# Side-chain swaps in a minibinder against a Hymenobacter HEAT repeat protein

A helical tyrosine, contacted by two binder helices at once, marked the site examined on this HEAT repeat domain-containing protein from Hymenobacter.

Target sequence: MPNASSSLESLRNQALGPDPEAAYEAFEALTAIGTEEVVQFYLYLLETAERGWRNRAAMGLAYLGDERAVTPLLRAIQRPETRGSNGTMVYALTQFDCRHLLKELFQIVFQQGYEAQLMALMAIEAQDFEYSLEDVAIIQQQWGVTQLAPSTSLLELGLENIGELVEEL

Starting minibinder, 65 residues: MTDEEFREEARKLVKDAAEAFPKKDFKPVERLRNFLEENNGEEVLKDSPDLKDFVEGLYMFNRRL

Predicted starting complex, target first:
């Protein structure tokens, strides 16, 4: 139906437009539609430089529950330019099955800004993980390095608590 | 309330809201919203865009329920 295509295009234009309230309404409507085309649009937005678009797309993907989001979310979180603005994407990631991502979650705790660290730490504390001895060795080595020069945000989260989690592995 | 005390309380409320949101319990999100409105949260959060974006994301989906 051309009307359905036109409606979707209109919502996408509104989502990328300058009015923040209208953009939020469009992301909400697009997520309710939740078709393959919407998922692909959100996956594309994760790759953009626009902070707001990435974060709203991440929340939309978490709401829809499409596991294809996991790898793109990890990639977006790890890009240097998203540091300090990737906490929402970390939250979105943790809404998926993260049982095999313990190493990646600890890397976020060690290396990212406060909001990302908090979301990753909450997931580490809430889930049961599958990990190898190699994963443990990597996590422990990175923790050892991190403790030599912890960030201000890591000090705010508490080194003792984090150390206990690492030692329980 | 100092800016540091505000941020500490805001982050506590964010943690509560983030934990409750998947369970469809939106009272913590409402408490966070009220706290930010009562404390000029937009001005204080302008230097914390990551937190601001996350709060807005939580609220974006709260309205549908």
């Amino acid at each position: 139906m051309p009307n359905a295509s036109s409606s979707l295009e209109s919502l996408r234009n509104q989502a990328l437009g300058p009015d923040p309230e209208a953009a939020y309404e469009a992301f909400e409507a697009l997520t309710a539609i939740g078709t393959e085309e919407v998922v692909q649009f959100y996956l594309y937005l994760l790759e953009t430089a626009e902070r707001g678009w990435r974060n709203r797309a991440a929340m939309g993907l978490a709401y829809l529950g499409d596991e294809r989001a996991v790898t793109p979310l990890l990639r977006a979180i790890q890009r240097p330019e998203t540091r300090g603005s990737n906490g929402t994407m970390v939250y979105a990631l943790t809404q998926f099955d993260c049982r095999h991502l313990l190493k990646e979650l600890f890397q976020i705790v060690f290396q990212q800004g406060y909001e990302a660290q908090l979301m990753a730490l909450m997931a580490i504390e809430a889930q049961d993980f599958e990990y190898s001895l190699e994963d443990v060795a990597i996590i422990q080595q990175q923790w050892g390095v991190t403790q030599l020069a912890p960030s201000t945000s890591l000090l705010e989260l508490g080194l003792e608590n984090i150390g206990e989690l690492v030692e329980e592995l | 309330m100092t800016d540091e005390e505000f941020r500490e309380e805001a982050r506590k409320l964010v943690k509560d809201a983030a934990e409750a949101f998947p369970k469809k319990d939106f009272k913590p999100v409402e408490r966070l919203r009220n706290f930010l409105e009562e404390n000029n949260g937009e001005e204080v959060l302008k230097d914390s865009p990551d937190l601001k974006d996350f709060v807005e994301g939580l609220y974006m989906f709260n309205r549908r329920l």

That tyrosine, target Tyr91, met Ala18 from helix 1 of the binder and Phe54 and Leu58 from helix 4. All structures and binding changes were computed, not measured, and reflect a model's assessment of each interface. Each variant was made from and compared with the template, meaning the best design up to that point.

## 1. Phe54 to Tyr

Binder Phe54, in helix 4, lay against target Thr88, Tyr91 and Met119, with a backbone hydrogen bond to Thr88. The tyrosine variant ranked lower than the template. It could not be placed reliably, but the added hydroxyl may have been hard to accommodate among these largely nonpolar neighbours.

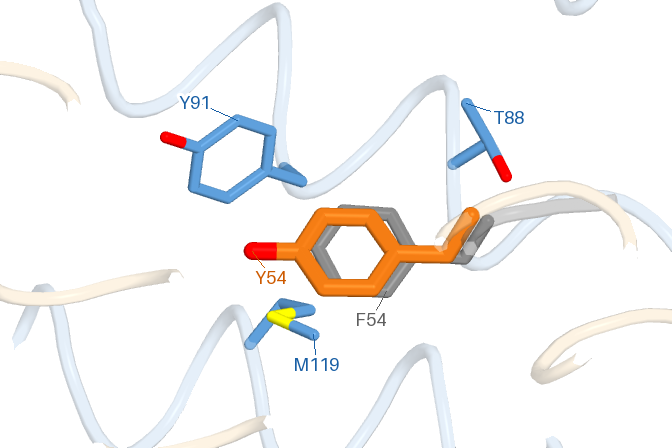
Binder Phe54 (gray) to Tyr (orange), with target Thr88, Tyr91 and Met119 in blue. Each close-up shows one of several predicted models, with close polar atoms joined by dashes; the text counts only contacts that most of the models share.

## 2. Phe54 to Thr

Swapping the same ring for a small, polar threonine was predicted to be neutral, and phenylalanine stayed. Thr54 kept the backbone hydrogen bond and added a side-chain bond to target Thr88, which may have offset the loss of the ring's packing.

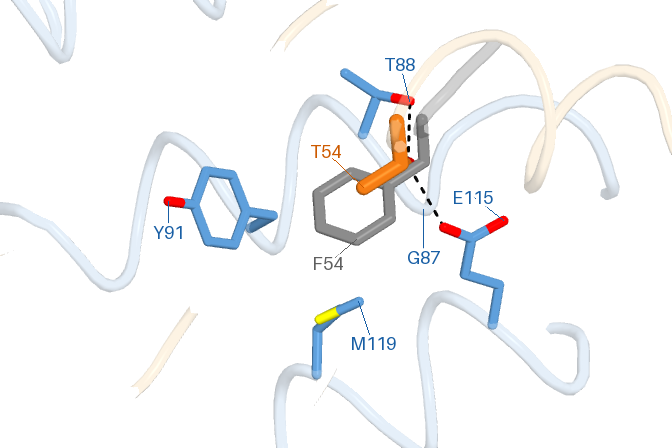
Phe54 to Thr, with target Gly87, Thr88, Tyr91, Glu115 and Met119.

## 3. Asp53 to Thr and Glu56 to Tyr

In helix 4, binder Asp53 formed a salt bridge with target Arg51 and a hydrogen bond to Asn55, while binder Glu56 hydrogen-bonded to target Tyr24. The double swap scored far below the template and gave no dependable binding geometry. Threonine cannot form the salt bridge, a plausible cost, although the two swaps were not separated.

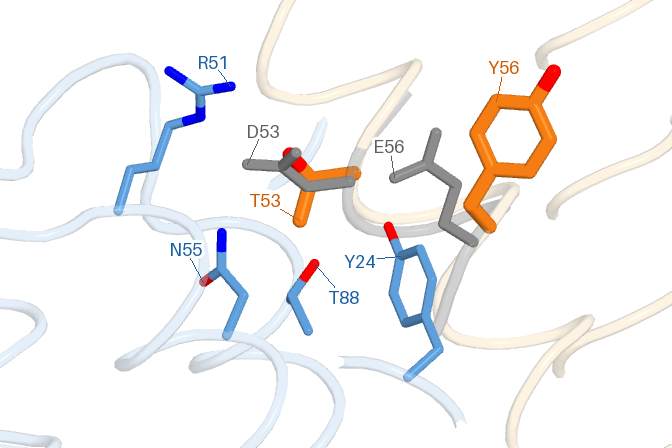
Asp53 to Thr and Glu56 to Tyr, laid onto the template's pose, with target Tyr24, Arg51, Asn55 and Thr88.

## 4. Glu56 to Pro

Binder Glu56, the partner of target Tyr24, was next changed alone. Proline was strongly disfavored by the calculation, which left the binder's placement uncertain. Lacking an amide hydrogen, proline probably disturbed helix 4, which bore most of the interface.

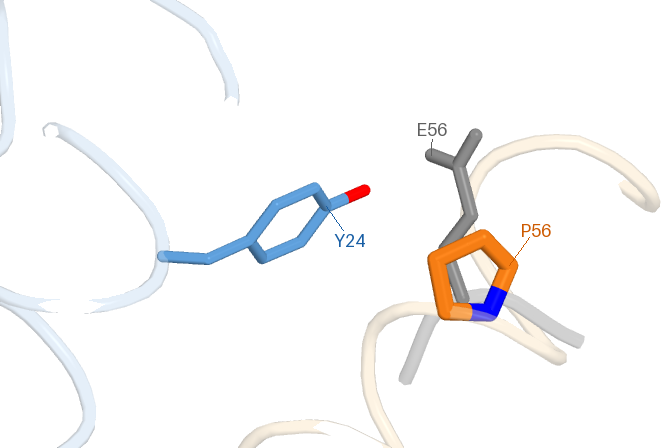
Glu56 to Pro, with target Tyr24.

## 5. Asp50 to Val

Binder Asp50, early in helix 4, rested on target loop residues Gly84 and Ser85 and hydrogen-bonded to the backbone of Gly87. With valine, the binder was predicted to bind more weakly. No trustworthy complex emerged, but the inability of a hydrocarbon side chain to accept that bond was a likely factor.

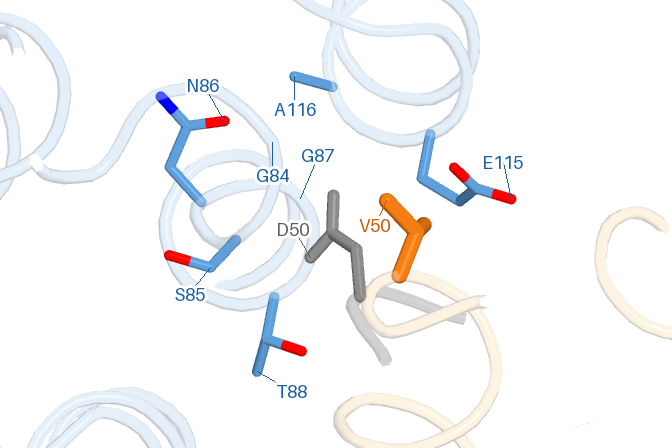
Asp50 to Val, laid onto the template's pose, with target Gly84 through Thr88, Glu115 and Ala116.

## 6. Pro22 to Leu

Pro22, in binder helix 1, only grazed target Tyr91 and Gln95. The leucine variant scored below the template. Its position on the target was unresolved, and the proline's faint contacts did not explain the decline.

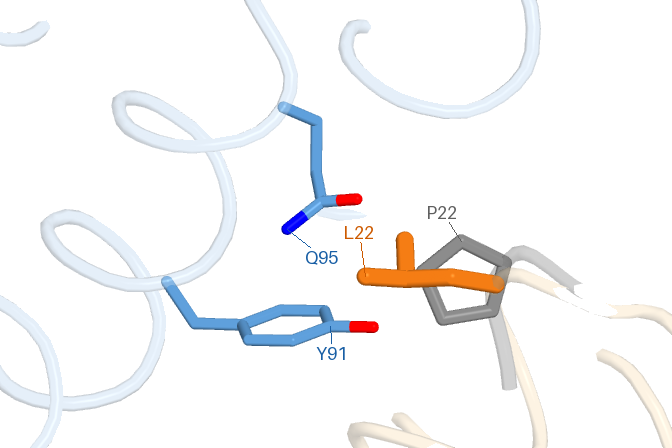
Pro22 to Leu, with target Tyr91 and Gln95.

## 7. Phe54 to Leu

Leucine replaced the binder ring that lay against target Thr88, Tyr91 and Met119. This variant ranked higher and became the template. Leu54 retained the backbone hydrogen bond to Thr88 and the packing with Tyr91 and Met119, but no longer packed against Thr88. Together with the tyrosine and threonine results, this suggested that the site preferred a moderately sized nonpolar group and did not require a ring.

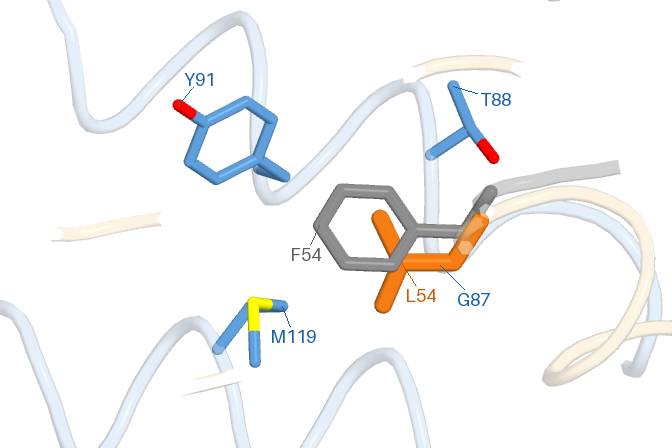
Phe54 to Leu, with target Gly87, Thr88, Tyr91 and Met119.

## 8. Ser48 to Asp

Binder Ser48 sat in a loop without a persistent target contact. Aspartate ranked about level with the template and was not retained. Its carboxylate lay near target Glu115, but the like charges carried no evident penalty, perhaps because a loop can adjust.

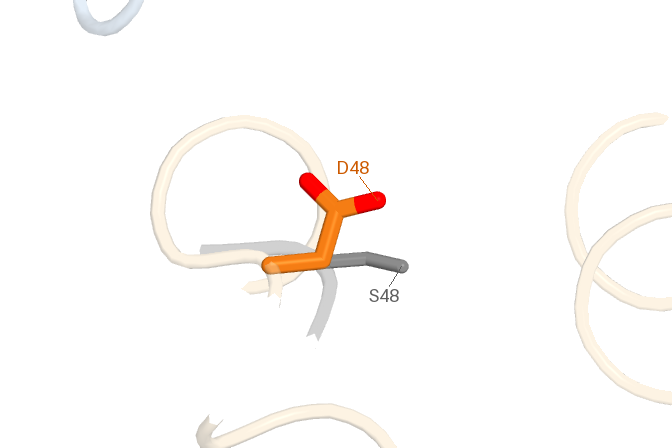
Ser48 to Asp, with no target residue near enough to draw.

## 9. Arg7 to Ile and Phe21 to Ile

Both swaps fell in binder helix 1, where Arg7 had no regular target partner and Phe21 leaned on target Met59 and Tyr63. The pair was predicted to bind much more tightly, and both were carried forward. Ile7 likewise made no lasting contact and Ile21 merely brushed target Tyr91, while binder Lys15 gained packing against target Leu118. Helix 1 may have settled more favorably, but neither swap could be credited alone.

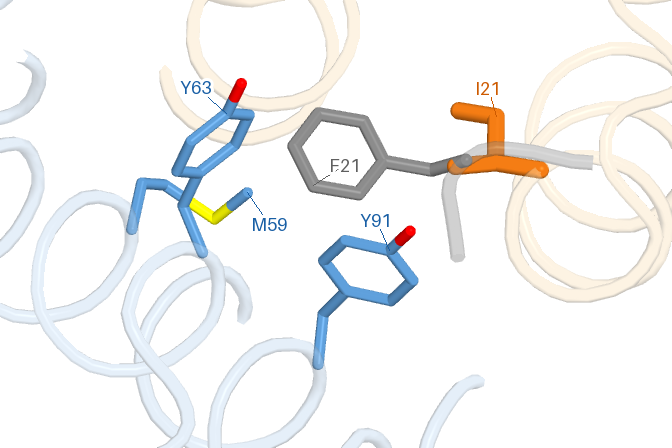
Phe21 to Ile, with target Met59, Tyr63 and Tyr91.

## 10. Ala10 to Phe

Ala10, also in binder helix 1, made no sustained contact with the target. Phenylalanine was predicted to be strongly deleterious. The ring found no target partner either, yet packing shifted elsewhere: binder Ala18 lost target Met122, and binder Leu54 traded target Met119 for Thr88. The extra bulk probably acted indirectly, by altering how the binder's helices fitted together.

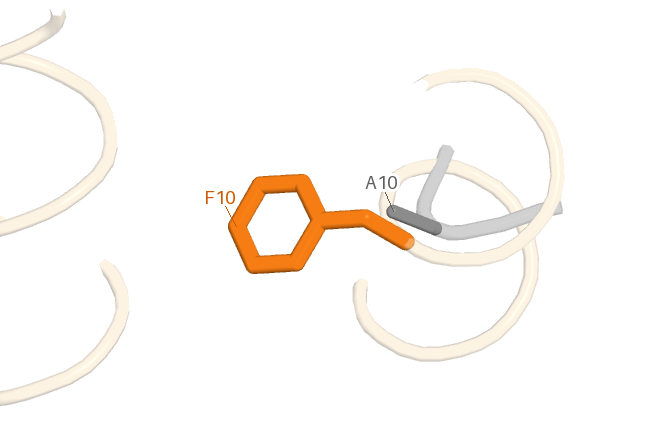
Ala10 to Phe, with no target residue within drawing range.

## 11. Asp50 to Lys

In the current template, binder Asp50 touched target Gly84, Ser85 and Glu115 and hydrogen-bonded to the backbones of Asn86 and Gly87. The charge reversal ranked far lower. Lys50 instead reached target Tyr114 and formed a salt bridge with Glu156, while binder Arg11 lost its bridge to target Glu115 and binder Leu54 its bond to target Thr88. As with valine, losing the anchor on the target backbone appeared costly, and a new ion pair did not compensate.

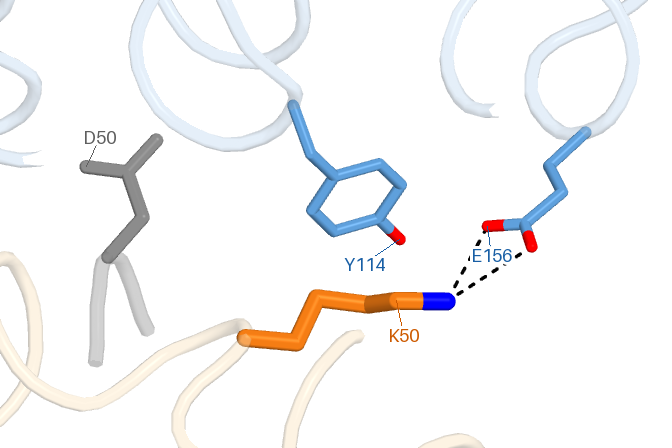
Asp50 to Lys, with the old binder laid onto the new pose, beside target Tyr114 and Glu156.

## 12. Arg64 to Met

Binder Arg64, at the end of helix 4, made only glancing contact with target Glu28. Methionine was strongly favored by the calculation and entered the template. Met64 packed against target Glu28, Thr31 and Tyr63. In addition, binder Met60 gained contact with target Glu28 and Met59, and binder Ala18 regained a backbone hydrogen bond to target Tyr91. A flexible, uncharged chain apparently suited the threonine methyl group and tyrosine ring better than arginine had.

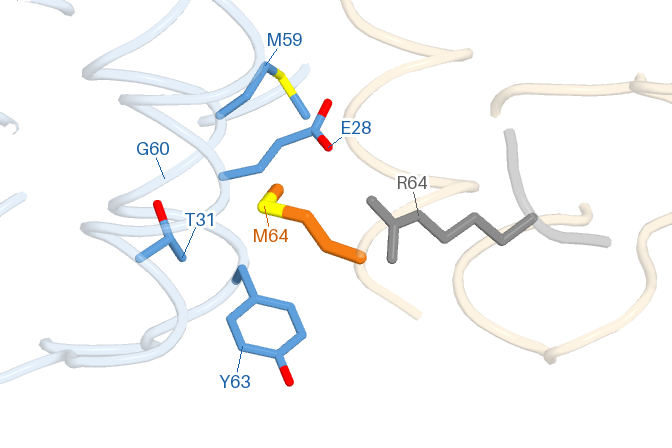
Arg64 to Met, with the old binder laid onto the new pose, beside target Glu28, Thr31, Met59 and Tyr63.

## 13. Glu56 to Asp

This swap shortened binder Glu56, which hydrogen-bonded to target Tyr24, by one methylene. Predicted binding was essentially unchanged, so glutamate remained. Asp56 scarcely reached Tyr24, implying that the bond was dispensable and that proline had more likely failed through its effect on the helix.

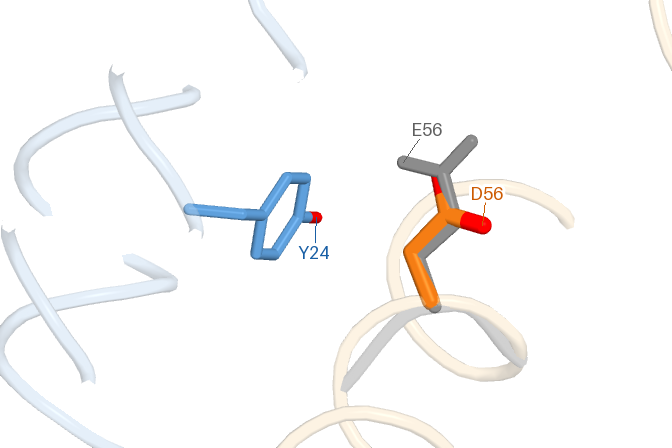
Glu56 to Asp, with target Tyr24.

## 14. Arg11 to Trp and Leu65 to Phe

Arg11, in binder helix 1, lay along target Tyr114 and formed a salt bridge with Glu115; the binder's terminal Leu65 touched target Tyr63. Together the swaps scored far below the template. Trp11 packed against target Glu115 and Met119 without the bridge, and Phe65 still met Tyr63. Among other shifts, binder Ala18 lost contact with target Met119. The change at position 11 seemed the likelier cause, though it was not tested alone.

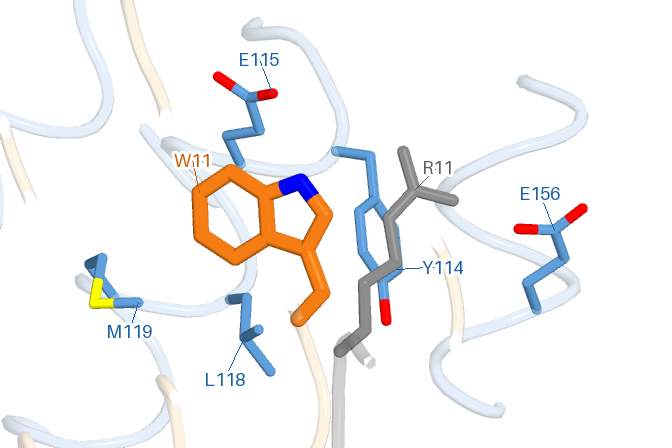
Arg11 to Trp, with target Tyr114, Glu115, Leu118 and Met119.

## 15. Arg11 to Lys and Asp53 to Asn

Binder Arg11 paired with target Glu115, and binder Asp53 paired with target Arg51 while hydrogen-bonding to Asn55 and Thr88. These two conservative swaps were predicted to weaken binding. Lys11 stayed on target Tyr114 but bridged to Glu156, and Asn53 kept only the backbone bond to Thr88. Binder Leu54 also lost its contacts with target Thr88 and Tyr91. Either original salt bridge, or both, may have helped to align the helices.

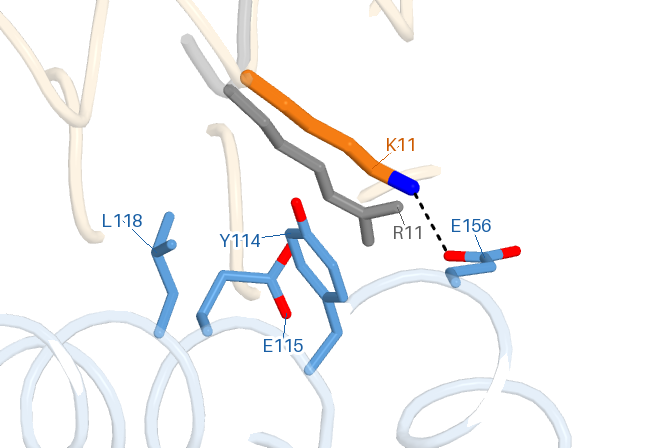
Arg11 to Lys, with target Tyr114, Glu115, Leu118 and Glu156.

## 16. Leu65 to Val

Binder Leu65, just beyond helix 4, rested against target Tyr63. Valine scored on a par with it and was not adopted. The shorter chain hardly met the ring, so this terminal contact probably contributed little.

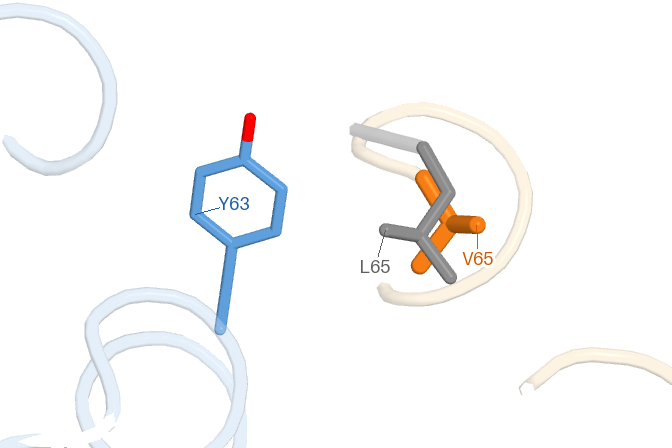
Leu65 to Val, with target Tyr63.

## 17. Arg63 to Tyr

Arg63, in binder helix 4, packed against target Glu28 and formed a salt bridge with it. The swap was predicted to be neutral, leaving the template unchanged. The new tyrosine kept the packing without the bridge, while binder Met60 and Met64 lost touch with Glu28. Charge pairing here appeared to be optional.

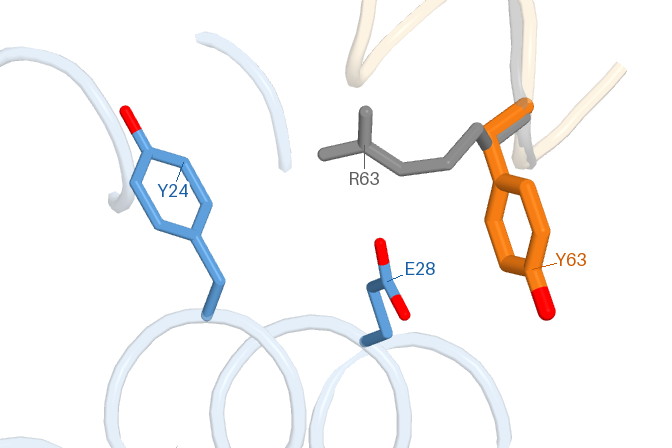
Binder Arg63 to Tyr, with target Tyr24 and Glu28.

## The final design and the target's preferences

Variant 12 was the best overall and ranked far above the start, with a confidently predicted interface. It carried Arg7 to Ile, Phe21 to Ile, Phe54 to Leu and Arg64 to Met.

Final sequence: MTDEEFIEEARKLVKDAAEAIPKKDFKPVERLRNFLEENNGEEVLKDSPDLKDLVEGLYMFNRML

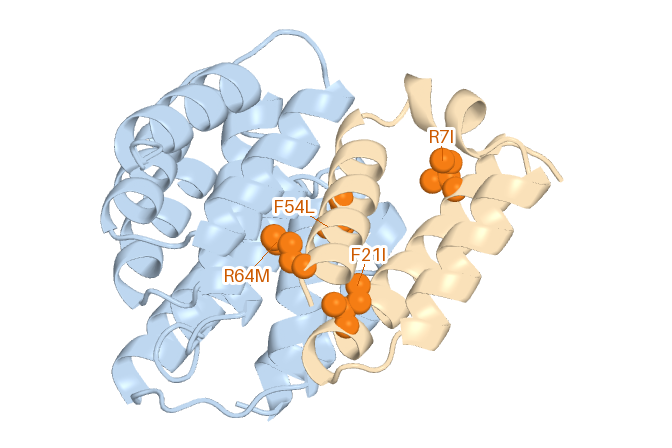
The whole final complex, with the target in pale blue, the binder in pale orange and the side chains that differ from the start as orange spheres.

The predictions favored a nonpolar face on binder helix 4, with leucine at 54 against target Tyr91 and Met119 and methionine at 64 against target Thr31 and Tyr63. Binder Leu58, Met60 and Phe61 completed that face, and Ala18 met target Tyr91 from helix 1, although none of these four was varied. Isoleucines at binder positions 7 and 21 were favored as a pair, despite little direct contact.

Around this core, the calculation preferred aspartate at binder position 50, bonded to the target backbone at Gly87. On the evidence of double swaps only, it also favored keeping binder Arg11 opposite target Glu115 and binder Asp53 opposite target Arg51. The binder tolerated aspartate at 48 or 56, tyrosine at 63 and valine at 65. The predictions argued against valine or lysine at 50, tyrosine at 54, leucine at 22, proline within helix 4 at 56, and a bulky ring at 10, even though that position lay off the interface.